# Editing a nanobody against a LuxR family regulator

The surface this nanobody covers is a helical stretch of its target and the loops nearby, where charged side chains sit next to nonpolar ones. The target is a LuxR family regulatory protein from Geodermatophilaceae, possibly just one domain of it. Every structure and outcome here comes from computer prediction, and none has been confirmed by experiment.

Target sequence: MPSPPSTTPTAGVRPRSSLTGRDLEALRHLAAGRSTAAIAAAMSVSTNTVRTRIHRLQSKLDAPARDQVVPRARALGVL

Starting nanobody: QVQLAETGGGLVQPGGARTLSCAASESVSRLYAVGWYRQAPGKPRELVAEIYSSGSINYGDSLKGRFTISRDNAANTVNLQMNNLAPEDTALYYCNAIKDRGGTAYEYWGQGTQVTVSS

Predicted starting complex, target first:
């Protein structure tokens, strides 16, 4: 039986990539295959805000392109 | 430390319905997100649905509009209403929560509840 994938971090210990809640929210919409416009609508923000968030995710996850964000997140165990 | 407890699993006939409930050790309104994932044997874990503190909802693609997530602050639960269940919905369903502390998101998982849809 597979066990749950996560461990509980101790106080002062951070996840490997230091993602915010908003980072994870955007990431999970990306993993669902949502377009920038669909993510913006879901999160009640502008499409420019979504693009900025995705760019931040690329930086935090060392993903060289948008289409590598989700695969990289899965490889790192944050997704 | 957030603890999550799933209830509502069991055996369901095809075409049937079921509600899963996730209770949290702290107020669900103080969590950034609470939601449901599932994992069938031999398959990767997949998002089913999650609801964010903003009220934003993210549904997995495979649901075809059959599932609805809601937050019940009075009962301190997040519920997953599953309708028109089919054998492909058979899986271990996990509650998941995100708590944002100091700009860092921490993720917590329940132990899961089994939903089995007989063919």
């Amino acid at each position: 039986m597979p066990s749950p994938p996560s461990t509980t971090p101790t106080a002062g210990v951070r996840p490997r990539s230091s993602l915010t809640g908003r980072d994870l929210e955007a990431l999970r919409h990306l993993a669902a295959g949502r377009s920038t416009a669909a993510i913006a609508a879901a999160m009640s923000v502008s499409t420019n805000t979504v693009r900025t968030r995705i760019h931040r995710l690329q930086s935090k996850l060392d993903a060289p392109a948008r289409d590598q964000v989700v695969p990289r997140a899965r490889a790192l165990g944050v997704l | 430390q957030v603890q999550l407890a799933e209830t509502g699993g069991g055996l369901v006939q095809p075409g049937g319905a079921r509600t899963l409930s996730c209770a949290a050790s702290e107020s669900v309104s103080r969590l950034y997100a609470v939601g449901w994932y599932r994992q069938a044997p031999g398959k990767p874990r997949e998002l089913v649905a999650e609801i964010y503190s903003s009220g934003s909802i993210n549904y997995g693609d495979s649901l075809k509009g059959r599932f609805t997530i809601s937050r019940d602050n009075a009962a301190n639960t997040v519920n997953l209403q599953m309708n028109n269940l089919a054998p492909e919905d058979t899986a271990l369903y996990y509650c998941n929560a995100i708590k944002d502390r100091g700009g860092t998101a921490y993720e917590y998982w329940g132990q899961g509840t089994q939903v089995t849809v007989s063919s």

Residues are numbered sequentially along each chain, without an antibody numbering scheme. At the outset, the binder's Y32 in CDR1 and Y52 in CDR2 lie against the target's E25, while framework, CDR2 and CDR3 side chains gather around the target's R28. Each mutant is made from, and compared with, the best nanobody so far, called the template.

## 1. D100N

In which direction does D100N, in CDR3, push binding? Downward, according to the prediction, so the template keeps its aspartate.

The binder's D100 hydrogen bonds to the backbone of the target's G21, at the start of a helix. With asparagine, the nanobody has no reliably predicted pose. The two side chains are nearly the same size, which suggests that the charge matters: a carboxylate suits the exposed backbone NH groups at the beginning of a helix.

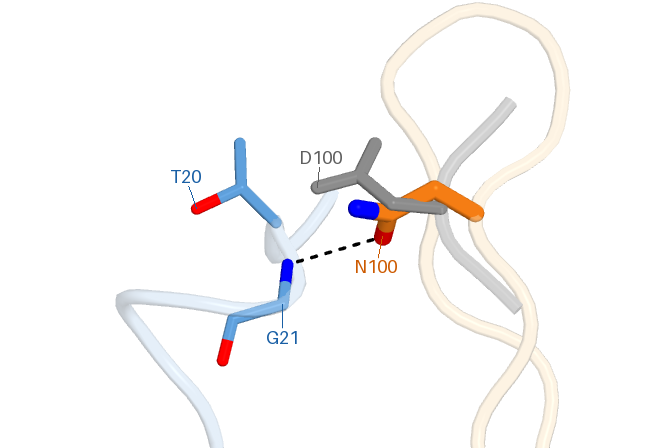
D100N beside the target's T20 and G21, with the old side chain in gray, the new one in orange and target residues in blue. Each close-up shows one of several predicted models, with close polar atoms joined by dashes; only those that persist from model to model count as bonds in the text.

## 2. E107L

Does E107L, also in CDR3, do anything to binding at all? Yes, it strengthens predicted binding, and this mutant becomes the template.

The glutamate forms a salt bridge with the target's R28. Leucine gives that up and rests against the target's T7 and L24. A nonpolar contact is probably worth more here than the charge pair, especially as the binder's E50 already offers R28 a counter-charge.

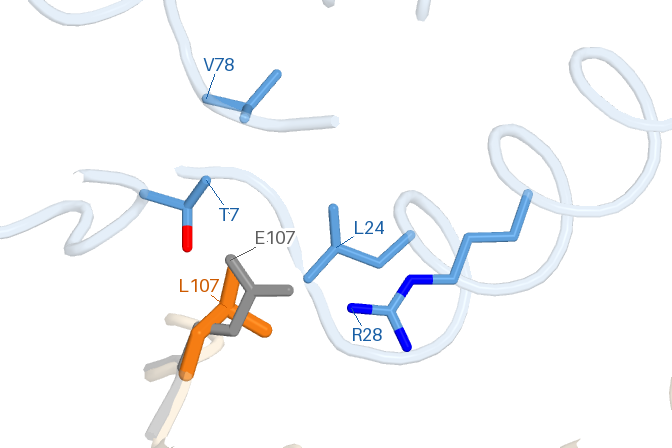
E107L among the target's T7, L24, R28 and V78.

## 3. Y52G

After Y52G in CDR2, how well does this nanobody bind? Probably far less well than before, and the edit is dropped.

The tyrosine lies against the target's E25, and with glycine no convincing placement emerges. Glycine removes the whole side chain and loosens the backbone, either of which could unsettle this part of the interface.

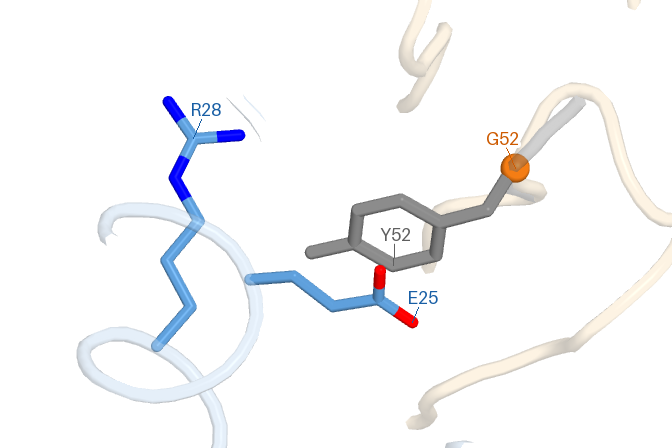
Y52G near the target's E25 and R28, with the mutant laid onto the template's pose.

## 4. Y52H

Is the nanobody a worse binder after Y52H than the template is? Yes, it is predicted to bind much worse, so tyrosine stays.

Histidine puts a ring where tyrosine meets the target's E25, yet the pose is again uncertain. Its ring is smaller and more polar, so the position may need a broad, nonpolar face.

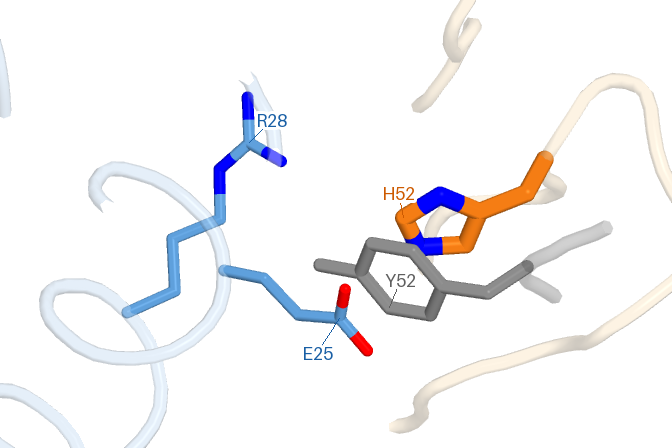
Y52H alongside the target's E25 and R28.

## 5. N96D and Y106F

Which way does binding move when CDR3 carries both N96D and Y106F? Neither way appreciably in the prediction, and neither edit is kept.

At binder position 96, a hydrogen bond to the target's R28 becomes a salt bridge. At 106, tyrosine's contact with the target's P9 gives way to phenylalanine grazing T7, and the binder's L107 also reaches the target's V78. The edits could each be neutral or could cancel, but an extra salt bridge evidently guarantees no predicted gain.

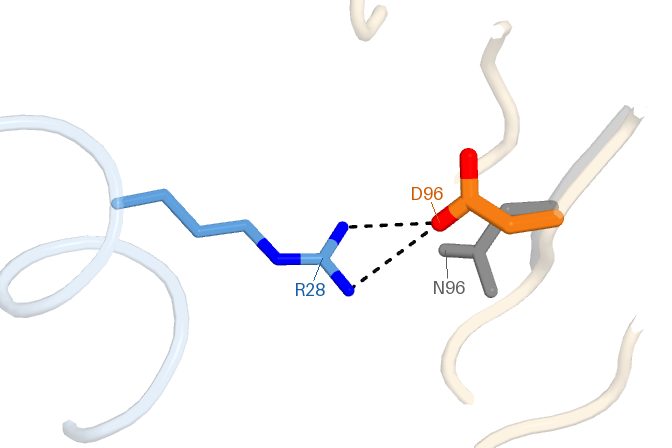
N96D next to the target's R28.

## 6. A33S and I57L

Would a mutant with A33S in CDR1 and I57L in CDR2 bind better or worse than the template? Better, by the prediction, and both edits pass into the new template.

Neither original residue has a consistent contact with the target. The new serine only brushes the target's R28, and the new leucine still has no steady partner. These contacts do not explain the gain, and neither edit can be credited alone.

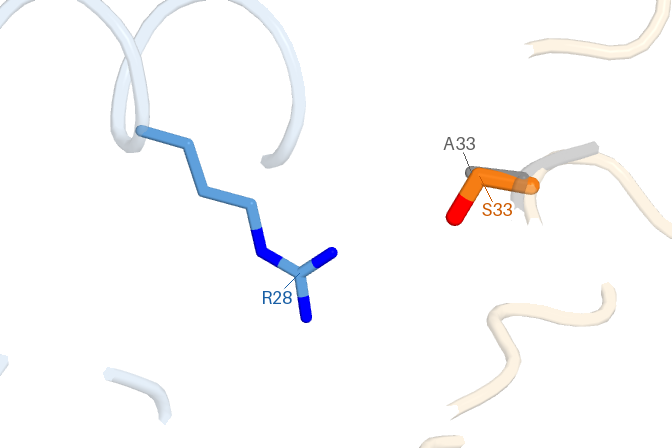
A33S near the target's R28.

## 7. N58V

In which direction does N58V, in CDR2, push binding? Sharply downward in the model, so the template is unchanged.

Asparagine sits against the target's H29 and hydrogen bonds to its R34. Valine retains only the H29 contact, and the nanobody shifts. The binder's E50 gains packing against the target's R28, but the target's R34 loses both a hydrogen bond to the backbone of the binder's Y59 and a salt bridge to the binder's D61. Valine, short and branched close to the backbone, may be the wrong shape to reach and hold R34.

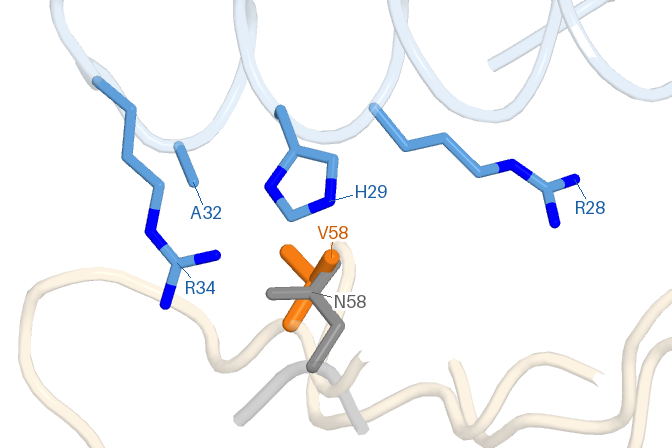
N58V with the target's R28, H29, A32 and R34.

## 8. Y52M

Does Y52M do anything to binding at all? Yes, it weakens predicted binding, though less than glycine or histidine does, and it is set aside.

Methionine preserves the contact with the target's E25, and the binder's S33 gains a hydrogen bond to the target's R28. A flexible nonpolar chain seems to be only a partial substitute for a broad, rigid ring.

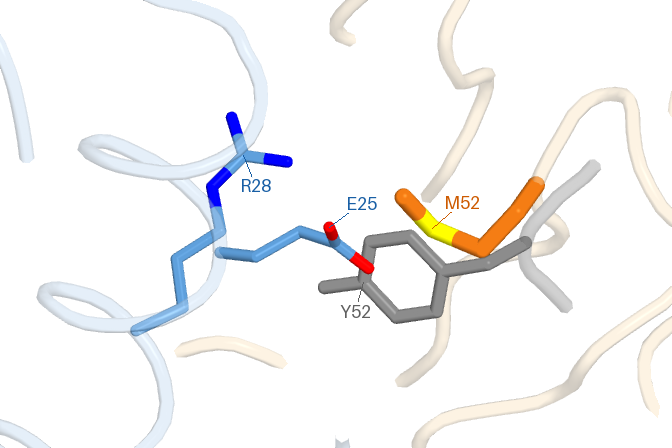
Y52M beside the target's E25 and R28.

## 9. Y59F

After Y59F in CDR2, how well does this nanobody bind? Probably about as well as before, and the template retains tyrosine.

Both residues hydrogen bond to the target's R34 through their backbone, which likely explains why the hydroxyl is dispensable. Elsewhere, the binder's S56 gains a hydrogen bond to the target's E25, while the binder's D61 loses its salt bridge to the target's R34.

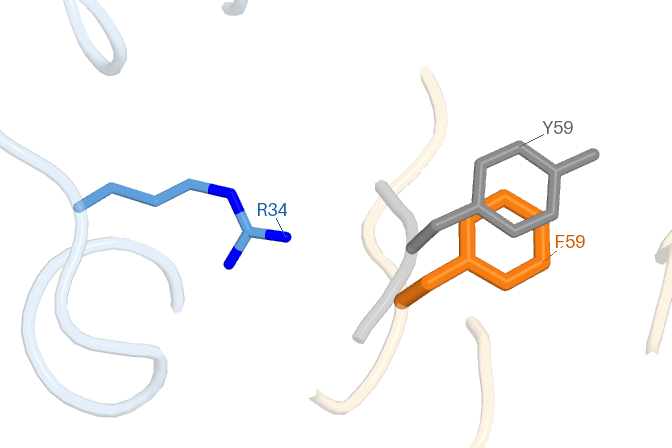
Y59F near the target's R34.

## 10. Y32V and D100P

Is the nanobody a worse binder with Y32V in CDR1 and D100P in CDR3? Yes, far worse as modelled, and both edits are discarded.

In the template, the binder's Y32 covers the target's G21, R22 and E25 and hydrogen bonds to E25, while the binder's D100 bonds to the G21 backbone. The mutant has no dependable pose. Valine lacks the ring and hydroxyl, and proline removes the charge and constrains the loop, so either or both could be responsible.

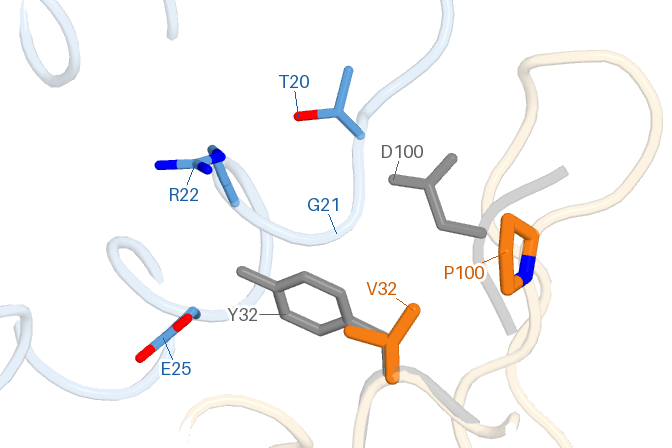
Y32V and D100P near the target's T20, G21, R22 and E25, with the mutant laid onto the template's pose.

## 11. N58L

Which way does binding move with N58L? Upward: predicted binding improves, and this mutant takes over as the template.

Leucine gives up asparagine's hydrogen bond to the target's R34 but nestles against the target's R28, H29 and R34 together. The binder also gains packing from E50 on the target's R28 and from D100 on the target's G21, plus a hydrogen bond from S56 to the backbone of the target's A42.

Valine is nonpolar too, so reach and shape probably make the difference. Leucine branches one carbon farther out, and the long side chains of arginines offer nonpolar surface to lean on.

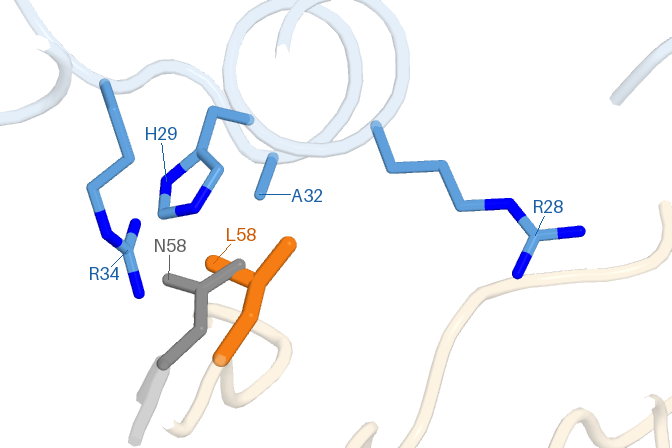
N58L amid the target's R28, H29, A32 and R34.

## 12. S56T

Would the S56T mutant, edited in CDR2, bind better or worse than the template? Worse, the prediction says, so serine remains.

Threonine keeps serine's hydrogen bond to the backbone of the target's A42 and adds packing against that residue. However, the binder's Y59 and D61 both lose their bonds to the target's R34. The extra methyl group may nudge CDR2 out of position, costing more than the new contact brings.

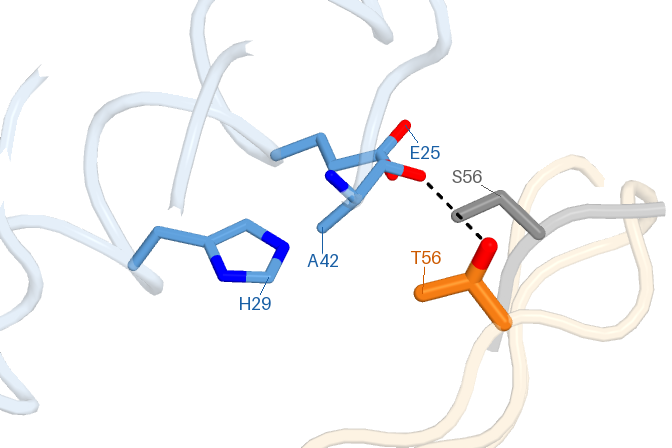
S56T with the target's E25, H29 and A42.

## 13. Y106I

In which direction does Y106I, in CDR3, push binding? Nowhere much; predicted binding stays put, and so does the template.

Tyrosine only skims the target's V13, R14 and P15. Isoleucine makes no lasting contact, and the pose shifts. This side chain appears to contribute little, in keeping with the neutral mutant that carries Y106F.

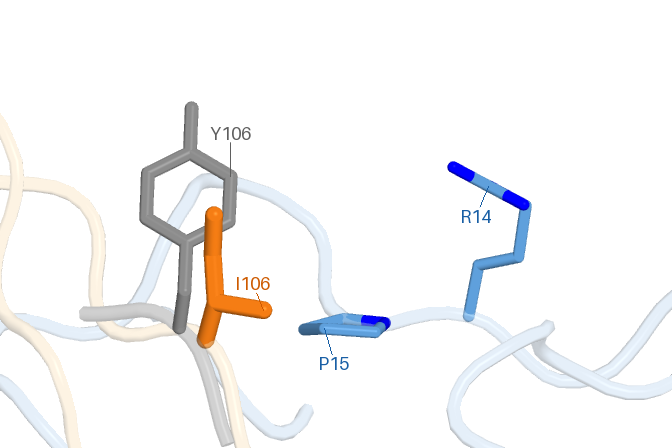
Y106I near the target's R14 and P15.

## 14. Y32R and L107Y

Do Y32R and L107Y together do anything to binding at all? Yes, they greatly weaken predicted binding, and neither is carried forward.

The template's Y32 lies across the target's G21, R22 and E25. Its L107 sits against the target's L24 and V78 and makes a backbone hydrogen bond with the target's V13. The mutant cannot be placed with confidence. Arginine might be repelled by the target's R22, or tyrosine might crowd leucine's site, but the two effects cannot be separated.

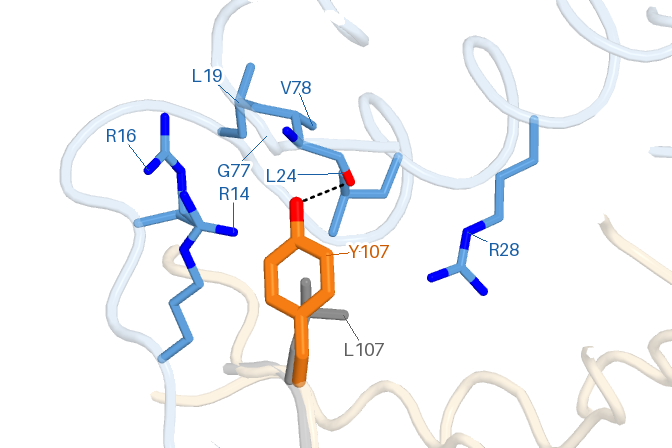
L107Y among the target's R14, R16, L19, L24, R28, G77 and V78.

## 15. Y52F

After Y52F, how well does this nanobody bind? Probably about as well as before, so the template stands.

Phenylalanine rests on the target's E25 just as tyrosine does. Taken with glycine, histidine and methionine, this suggests that the six-membered aromatic ring matters and the hydroxyl adds little.

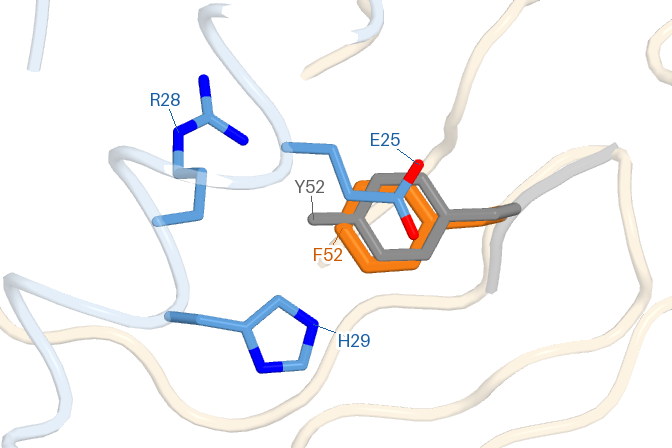
Y52F beside the target's E25, R28 and H29.

## 16. Y32Q and A105N

Is the nanobody a worse binder after Y32Q in CDR1 and A105N in CDR3? Yes, it is expected to bind much worse, and the pair is not adopted.

The template's A105 tucks against the target's T20 and L24, forming a backbone hydrogen bond with the target's L19. Its Y32 provides the ring over the target's G21, R22 and E25. No trustworthy pose survives the edits. Asparagine may be too large and polar for alanine's place, and glutamine lacks the ring, but the cause remains unassigned.

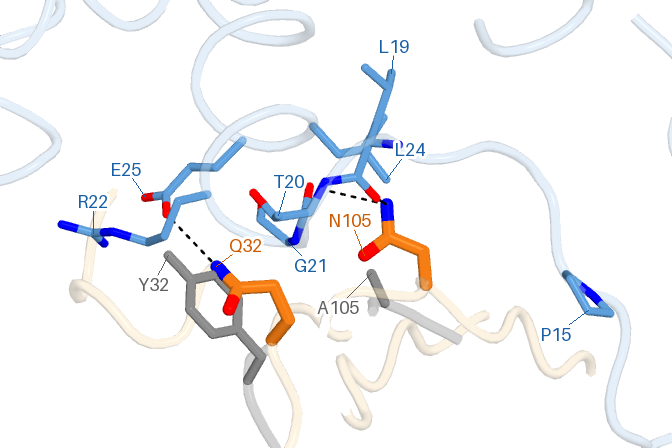
A105N and Y32Q with the target's P15, L19, T20, G21, R22, L24 and E25.

## The resulting nanobody

The best design is mutant 11, which carries A33S, I57L, N58L and E107L. It is predicted to bind far better than the starting nanobody, with moderate confidence in the modelled interface.

Final sequence: QVQLAETGGGLVQPGGARTLSCAASESVSRLYSVGWYRQAPGKPRELVAEIYSSGSLLYGDSLKGRFTISRDNAANTVNLQMNNLAPEDTALYYCNAIKDRGGTAYLYWGQGTQVTVSS

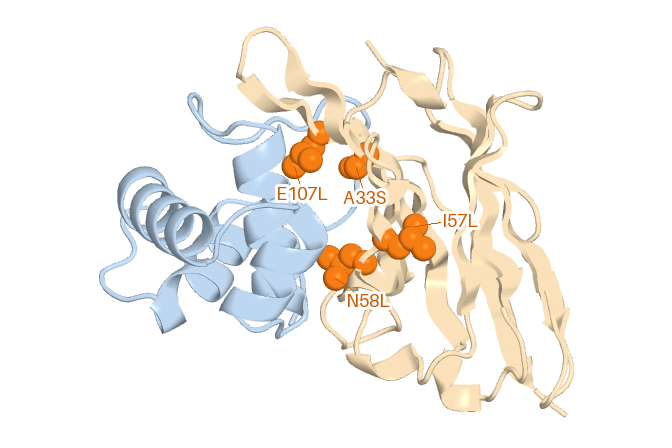
The whole final complex, with the target in pale blue, the binder in pale orange and side chains that differ from the start as orange spheres.

## What this target wants

The predictions favor leucine at two binder positions: 107, against the target's L24 and V78, and 58, against its R28, H29 and R34. Both replace a polar bond with packing. They also favor tyrosine or phenylalanine at binder position 52 over the target's E25, aspartate at 100 by the target's G21, and serine at 56 by the target's A42. S33 and L57 are supported only as a pair.

In the final model, the binder's Y37, E50, N96 and I98 surround the target's R28, while the binder's D61 and the backbone of Y59 hold the target's R34. The binder's Y32 and A105 look worth preserving, although they are only ever edited alongside another residue. Positions 59 and 106 tolerate the substitutions tried.

The predictions argue against losing the six-membered ring at binder position 52 or the charge at 100, and against side chains that branch close to the backbone at 56 and 58.